Interviewer: The target is an EfeO-type cupredoxin-like domain-containing protein from Aquificota: MKKVILLLVSFFIVFSCTKTDKPADKVVEIKVSKNGYEPDVIHLKKGQVVLFKITALDEGIGDDYTEKYYGHCFYILPPYDVMVENIKKGETKEAKVKMIYPGKFLFTCPYCSGIFPTKGEIIVH

The starting nanobody, numbered sequentially along its chain, is: EVQLVESGGGLVRAGGSLRLSCAASLRGLSPSNLVFGWFRQDPGKEREFVAAIDLADSLTSYPDSVKGRFTISKDNARNAVYLQMNNLKPEDTAVYYCAVVVFPRTTRERKTYWGQGTQVTVSS

Co-folded model of the target and the binder:
């Protein structure tokens, strides 16, 4: 962690400490569809560097009239504030996150509220 | 631009309670979701996460340090959230910041806005 540089910028970029160049300690594979996330409960350990791989099994949110499809999203609520978006059917997208905050942290598709049950929780021990 | 109005800070004795409020002025934006968070910070230290809630689905998050003592709640009509802080301890003394992550319906470019902070002081 480049603490000196990040401290000078931390008043403007609060959540940057979860980003890292280090290799992942753990790979977490998540599938997302209109039926939600699988798994939807994930247990991790404080300090782990986790590579989340999110694969969409169907088209997700779209507009049939315009035929514009936005795919699925994977958003971990603050303090992690990790967003992986536009995950289209058959596509896998990734995020690498250092799990520095212990506790219970929810994840969701913020554009899918009331449409799909795309909700889950990360428990960091 | 989004503006946040925080209130409810103050001085309280250990074991007491405070309720913080945070309201977002959206200035004509019509987002698909708002995610509010409360954070706290002592001078010279990193901000510590306290609580989060999304307005659309009522999902809540807490760290272990405040679990069972602090409760976040919402008022969708006002685009507002509240932090009820019970059984306060001297170590809860900090500046408390509200933040909101706005998910714009059309651009889908999320953006985070911060309040100016409100002081909470817990005396022994």
């Amino acid at each position: 962690m480049k603490k000196v540089i990040l401290l000078l910028v931390s008043f403007f970029i609060v959540f940057s400490c979860t980003k890292t160049d280090k290799p992942a300690d753990k790979v977490v594979e998540i599938k997302v569809s209109k039926n939600g996330y699988e798994p939807d409960v994930i247990h991790l350990k404080k300090g782990q560097v986790v590579l989340f791989k999110i694969t969409a099994l169907d088209e997700g949110i779209g507009d049939d009239y315009t035929e514009k499809y936005y795919g699925h999203c994977f958003y971990i609520l603050p303090p992690y504030d990790v967003m992986v978006e536009n995950i289209k059917k058959g596509e896998t997208k990734e995020a690498k996150v250092k799990m520095i905050y212990p506790g219970k942290f929810l994840f969701t598709c913020p554009y899918c509220s009331g449409i799909f049950p795309t909700k889950g929780e990360i428990i960091v021990h | 631009e989004v503006q946040l109005v925080e209130s409810g800070g103050g001085l309280v004795r250990a074991g007491g309670s405070l309720r913080l409020s945070c309201a977002a002025s959206l200035r004509g934006l019509s987002p698909s979701n708002l995610v509010f968070g409360w954070f706290r910070q002592d001078p010279g230290k990193e901000r510590e996460f306290v609580a989060a809630i999304d307005l659309a689905d009522s999902l809540t998050s807490y760290p272990d340090s405040v679990k069972g003592r602090f409760t976040i709640s919402k008022d969708n009509a006002r685009n507002a959230v509240y932090l009820q802080m019970n059984n306060l301890k001297p170590e809860d003394t900090a500046v408390y910041y509200c933040a909101v992550v706005v998910f714009p319906r059309t651009t889908r470019e999320r953006k985070t806005y911060w309040g100016q902070g409100t002081q909470v002081t817990v005396s022994s």

Designer: Every structure and outcome here reflects how a prediction model sees the interface, and none is a laboratory measurement.

Interviewer: What do Asn33Gly, Pro104Thr and Thr112Asp do to the binder?

Designer: Asn33 in CDR1 rests on target Pro110, while Pro104 and Thr112 in CDR3 graze target Tyr111 and Asp81, respectively. Predicted binding is about unchanged, so the start remains the parent sequence. Gly33 and Thr104 make only faint contact, and Asp112 makes no lasting one. The binder shifts, and its gains and losses elsewhere may cancel.

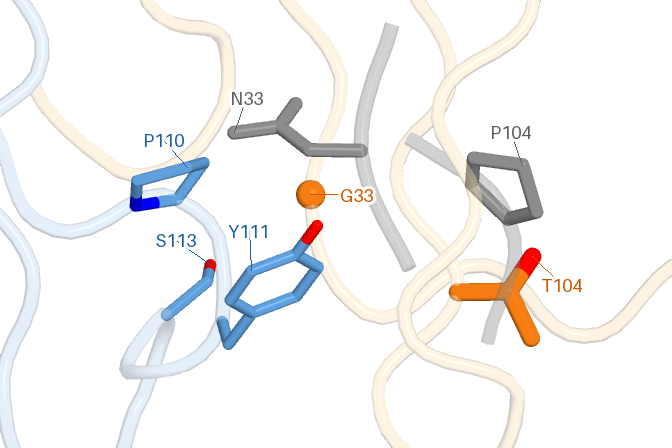
Asn33Gly and Pro104Thr, with old side chains gray, new ones orange, and target Pro110, Tyr111 and Ser113 blue. The close-ups each come from a single predicted structure, whose polar contacts are dashed; the discussion ignores those that don't recur across predictions.

Interviewer: What about Asp54Leu in CDR2?

Designer: Asp54 hardly reaches target Leu77 and Ser113. The design is predicted to bind better and becomes the parent sequence. Leu54 settles against target Thr108, and binder Asn33 gains a hydrogen bond to the backbone of target Pro110. Leucine may suit the threonine's methyl group, though the benefit could also come from adjustments nearby.

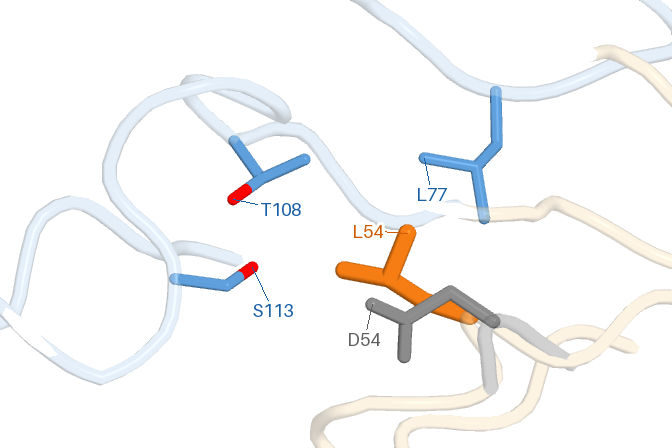
Asp54Leu with target Leu77, Thr108 and Ser113.

Interviewer: How do Leu59Phe, Arg105Phe and Arg110Pro fare together?

Designer: Leu59 lies against target Leu106 and Lys119, and Arg105 has no steady partner. Arg110 leans on target Tyr75 and Met83 and holds target Asp81 through a salt bridge and a hydrogen bond to its backbone. The modelled interface deteriorates sharply. Phe59 keeps the same partners and Phe105 finds target Ile61, Tyr70 and Tyr111, but Pro110 loses the hold on Asp81. That lost charge pair is a plausible cause, although no replacement is isolated.

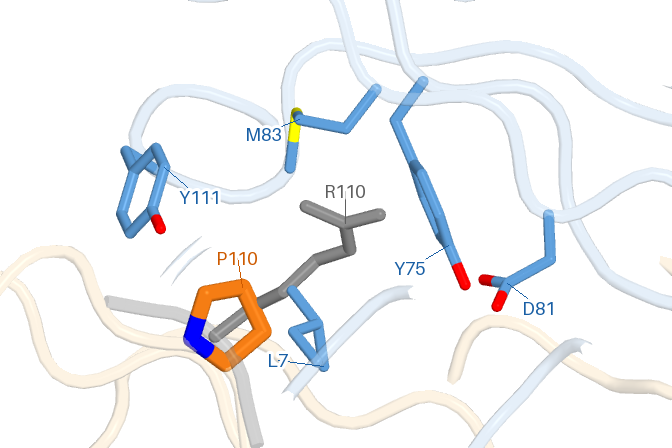
Arg110Pro with target Tyr75, Asp81, Met83 and Tyr111.

Interviewer: And Phe103Asp?

Designer: Phe103 in CDR3 nestles among target Tyr75, Met83, Pro110 and Tyr111. The predicted effect is strongly negative. Asp103 only brushes Tyr111, and binder Ser32 and Asn33 lose their packing too. A short, charged side chain is probably a poor match for this largely nonpolar pocket.

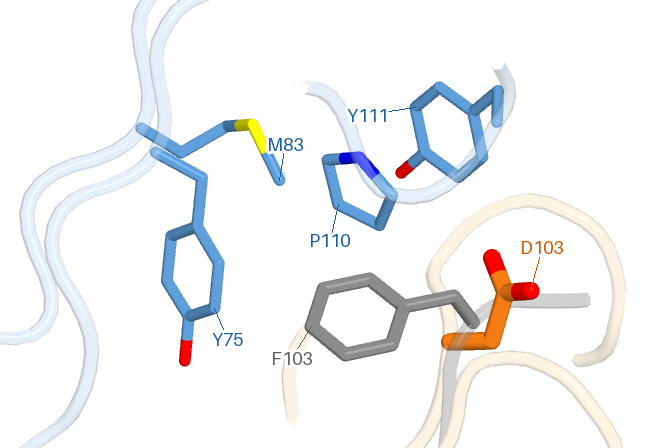
Phe103Asp with target Tyr75, Met83, Pro110 and Tyr111.

Interviewer: What happens with Ala56Ser?

Designer: Ala56 in CDR2 just reaches target Ser113. The design comes out level, so alanine stays. Ser56 forms a hydrogen bond with Ser113, while binder Ser61 loses one to the backbone of target Lys104, which may make for an even trade.

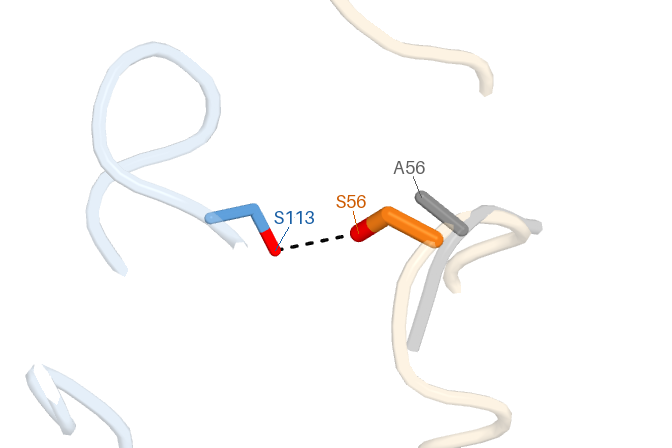
Ala56Ser with target Ser113.

Interviewer: What about Phe103Leu, Arg105Ser and Arg108Ala, all in CDR3?

Designer: Phe103 fills its pocket and Arg105 is unengaged. Arg108 lies along target Tyr70 and Tyr111, with its backbone hydrogen-bonded to the latter. This design falls far behind in the prediction. The binder shifts, Leu103 keeps only target Tyr75 and Pro110, Ser105 skims Tyr111, and Ala108 loses contact. Reduced packing around Tyr111 seems a likely cause.

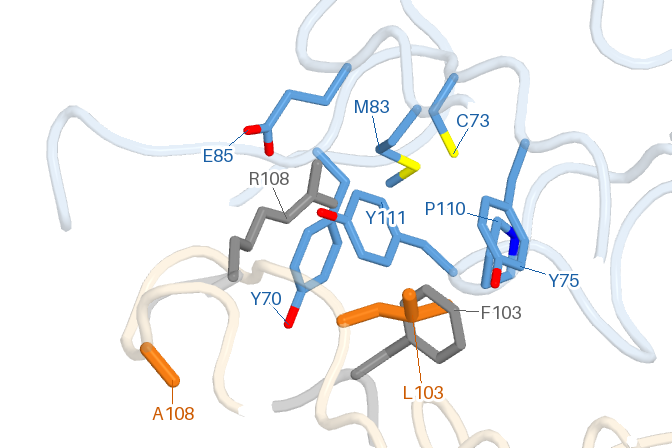
Phe103Leu and Arg108Ala with target Tyr70, Tyr75, Met83, Pro110 and Tyr111.

Interviewer: What does Asn33Gly do alone?

Designer: In the parent sequence, Asn33 touches target Pro110 and hydrogen-bonds to its backbone and to target Ser113. Predicted binding holds steady, and asparagine is retained. Gly33 gives up those bonds and scarcely meets Pro110, suggesting that this side chain is dispensable.

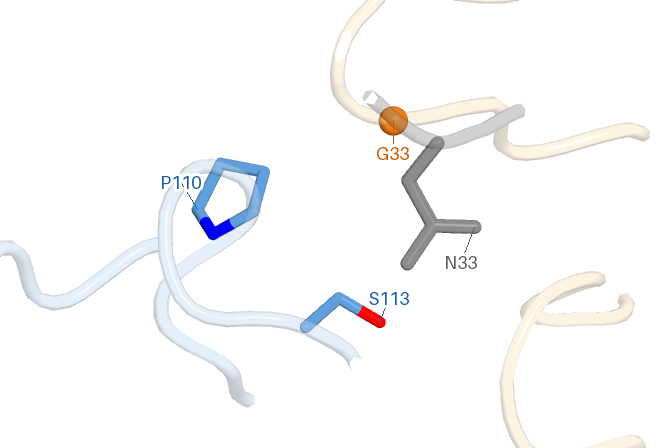
Asn33Gly with target Pro110 and Ser113.

Interviewer: And Ser30Thr, Leu54Asp and Val101Ile?

Designer: Ser30 has no stable contact, Leu54 rests on target Thr108, and Val101 grazes target Tyr75 and Pro78. The predicted effect is neutral, and the parent sequence stands. Thr30 stays unengaged and Asp54 loses the packing on Thr108, but Ile101 now presses against Pro78. That added nonpolar contact might offset the loss of leucine.

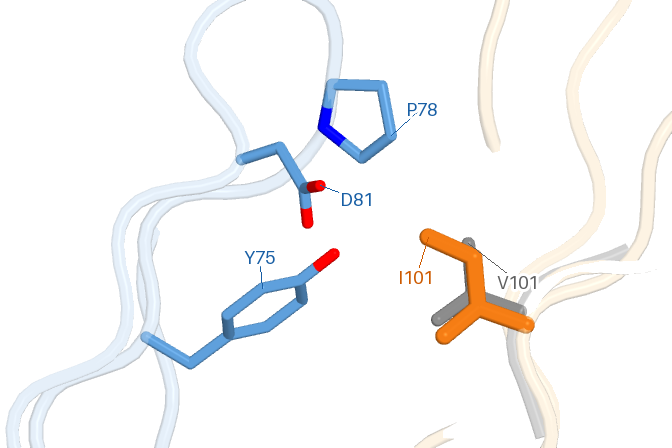
Val101Ile with target Tyr75, Pro78 and Asp81.

Interviewer: How does Phe103Leu fare by itself?

Designer: Phe103 spans target Tyr75, Met83, Pro110 and Tyr111. The replacement is predicted to diminish binding greatly. Leu103 misses Met83 and Tyr111, and the binder's CDR1 loses its hold on Pro110 and Tyr111. Being hydrophobic is apparently not enough, and the pocket seems to need the reach of a broad, flat ring.

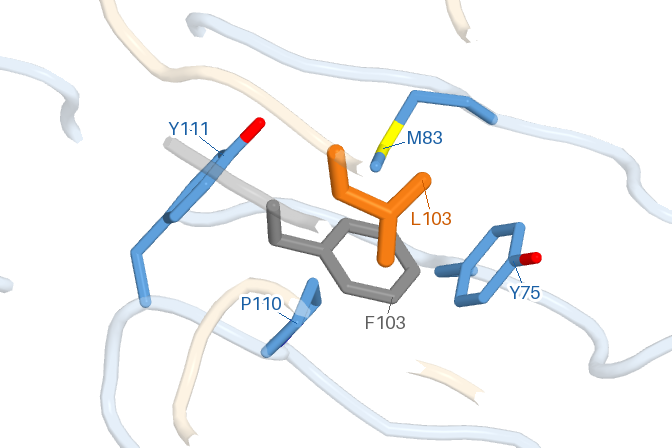
Phe103Leu with target Tyr75, Met83, Pro110 and Tyr111.

Interviewer: What about Pro104Ser, next door?

Designer: Pro104 only brushes target Tyr111. The modelled interface is about as good as before, so proline stays. Ser104 makes the same glancing contact, and binder Arg108 gains a salt bridge to target Glu85 without evident benefit. The loop probably does not depend on proline's rigidity.

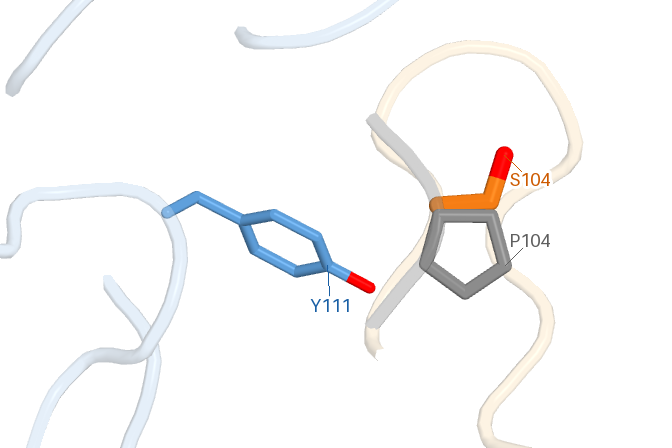
Pro104Ser with target Tyr111.

Interviewer: What comes of Ser32Asn, Asp57Met and Arg108Asn?

Designer: Ser32 touches target Tyr111, Asp57 hydrogen-bonds to target Ser113, and Arg108 lies on target Tyr70 and Tyr111. The design is predicted to bind worse. Asn32 makes only faint contact, Met57 trades the hydrogen bond for packing against target Ser113 and Lys119, and Asn108 disengages. Asparagine may be too short to reach the tyrosines, but any of the replacements could contribute.

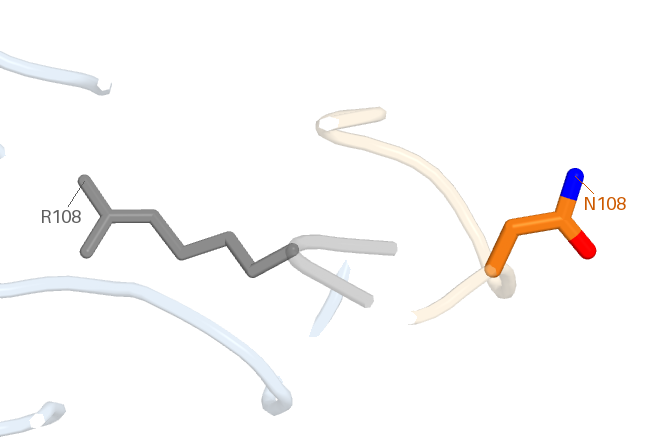
Arg108Asn, with the old binder overlaid on the new pose and no target residue near enough to draw.

Interviewer: And Asp57Glu?

Designer: Asp57 in CDR2 has that hydrogen bond to target Ser113. The design comes out ahead in the prediction, and Glu57 joins Leu54 in the parent sequence. Glu57 keeps the bond, while binder Ser32 takes over from Asn33 in bonding to the backbone of target Pro110. The longer acid may reach Ser113 more comfortably, but the contacts do not clearly explain the gain.

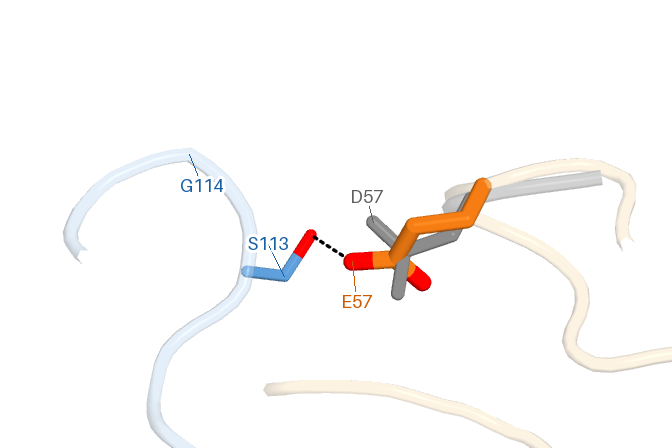
Asp57Glu with target Ser113 and Gly114.

Interviewer: What do Leu59Phe, Val101Ala and Phe103Tyr do?

Designer: Leu59 meets target Leu106 and Lys119, Val101 skims target Tyr75 and Pro78, and Phe103 occupies its pocket. Predicted binding is far worse. Tyr103 keeps the pocket contacts and hydrogen-bonds to Tyr75, Phe59 extends to target Gly120 and Glu121, and Ala101 loses touch. Binder Ser32 and Glu57 also lose their hydrogen bonds. The bulkier side chains might displace neighboring loops, but the cause is unresolved.

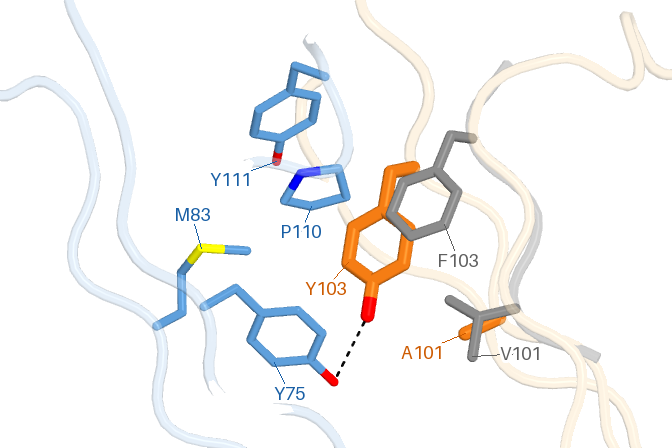
Phe103Tyr and Val101Ala with target Tyr75, Met83, Pro110 and Tyr111, the old binder overlaid on the new pose.

Interviewer: How about Asn33Trp, Pro104Glu and Arg108His?

Designer: Asn33 sits on target Pro110, Pro104 grazes target Tyr111, and Arg108 engages target Tyr70 and Tyr111. The modelled interface deteriorates greatly. Trp33 and Glu104 keep similar contacts, but His108 leaves both tyrosines for target Tyr69, and binder Ser32 loses its hold. Losing Arg108 is again a suspect, though the other replacements cloud the picture.

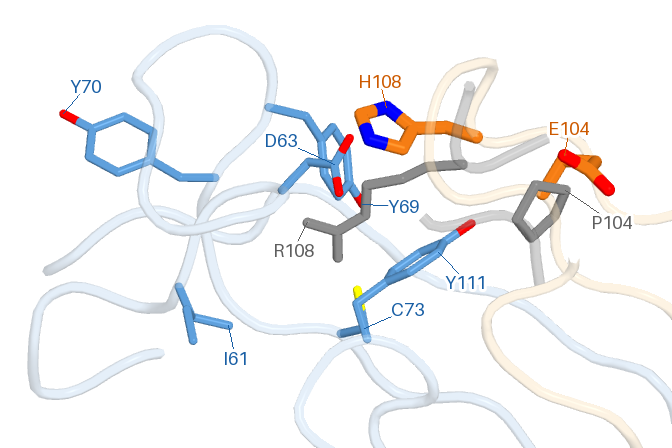
Arg108His and Pro104Glu with target residues including Tyr69, Tyr70 and Tyr111.

Interviewer: And Asn33Thr?

Designer: Asn33 rests against target Pro110. The prediction shows little change, so the parent sequence stands. Thr33 keeps that contact and adds a hydrogen bond to the Pro110 backbone, perhaps offset by binder Arg110 loosening from target Asp81 and Met83.

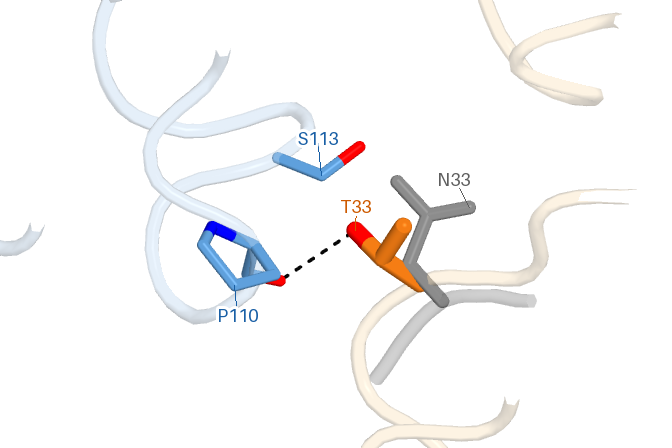
Asn33Thr with target Pro110 and Ser113.

Interviewer: What happens with Leu54Asp, Thr60Pro and Val101Ile?

Designer: Leu54 contacts target Thr108, Thr60 lightly touches target Lys104 and Leu106, and Val101 brushes target Tyr75 and Pro78. The design roughly ties in the prediction and is not kept. The binder shifts, Asp54 hydrogen-bonds to target Ser113, Pro60 stays peripheral, and Ile101 again meets Pro78. These new contacts may make up for the missing leucine.

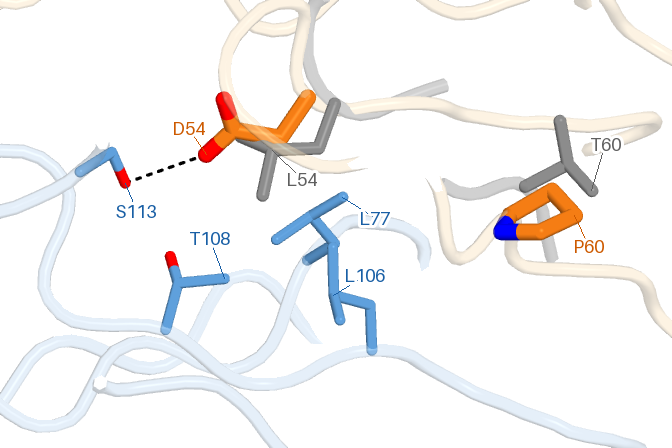
Leu54Asp and Thr60Pro with target Leu77, Leu106, Thr108 and Ser113.

Interviewer: What about Asn33Thr, Ala56Pro and Leu59Asp?

Designer: Asn33 lies on target Pro110, Ala56 grazes target Ser113, and Leu59 leans on target Leu106 and Lys119. The combination is predicted to boost binding and becomes the parent sequence. Thr33 bonds to the Pro110 backbone, and Pro56 still just reaches Ser113. Asp59 keeps both partners and adds a salt bridge to Lys119, which binder Glu57 now touches too. Since Asn33Thr alone is neutral, the charge pair is an appealing explanation, though proline could also help by stiffening CDR2.

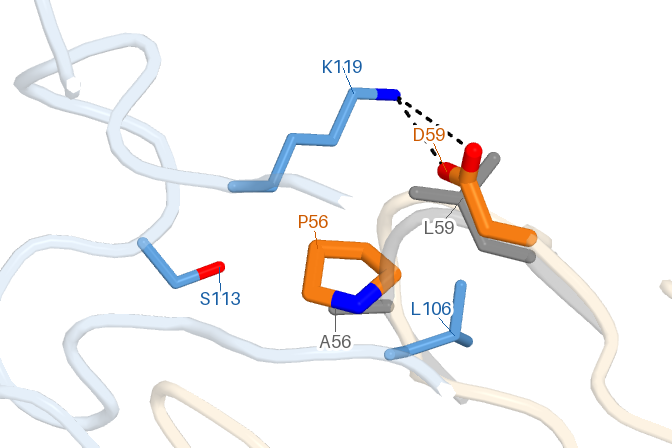
Leu59Asp and Ala56Pro with target Leu106, Ser113 and Lys119.

Interviewer: And Thr60Val?

Designer: Thr60 makes slight contact with target Lys104 and Leu106. The predicted effect is neutral, so threonine stays. The similarly shaped Val60 touches them just as lightly, suggesting that the hydroxyl matters little.

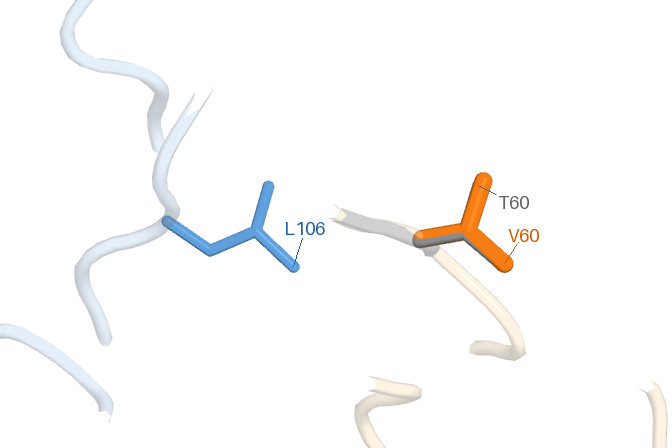
Thr60Val with target Leu106.

Interviewer: Which design is best overall?

Designer: The one carrying Asn33Thr, Asp54Leu, Ala56Pro, Asp57Glu and Leu59Asp has a confidently modelled interface and is predicted to bind far better than the start: EVQLVESGGGLVRAGGSLRLSCAASLRGLSPSTLVFGWFRQDPGKEREFVAAILLPESDTSYPDSVKGRFTISKDNARNAVYLQMNNLKPEDTAVYYCAVVVFPRTTRERKTYWGQGTQVTVSS

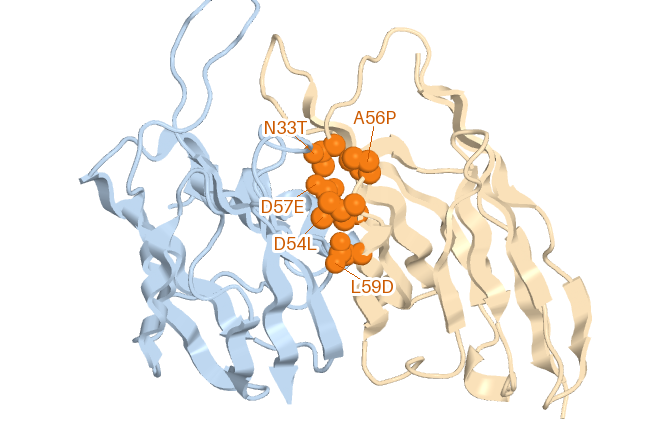
The whole final complex, with the target pale blue, the binder pale orange, and side chains that differ from the start as orange spheres.

Interviewer: What does this target want from a binder?

Designer: Most clearly, the predictions favor phenylalanine at binder position 103, among target Tyr75, Met83, Pro110 and Tyr111. They also favor keeping binder Arg108 along target Tyr70 and Tyr111, and binder Arg110 paired with target Asp81, although that evidence comes from combined replacements. In the framework, binder Phe49 covers target Pro78, Pro79 and Phe105, but its importance is untested.

In CDR2, they favor glutamate at 57 for target Ser113 and leucine at 54 for target Thr108, though aspartate at 54 is tolerated in designs that also carry Ile101. Aspartate at 59, facing target Lys119, is favored as part of a set with binder Pro56 and Thr33. Binder positions 33, 56, 60 and 104 accept modest changes.

The predictions argue against aspartate or leucine at 103 and against shortening Arg108 or Arg110. Phenylalanine at 59 and tyrosine at 103 also call for caution, since they appear only in combinations predicted to bind far worse, even where they add contacts.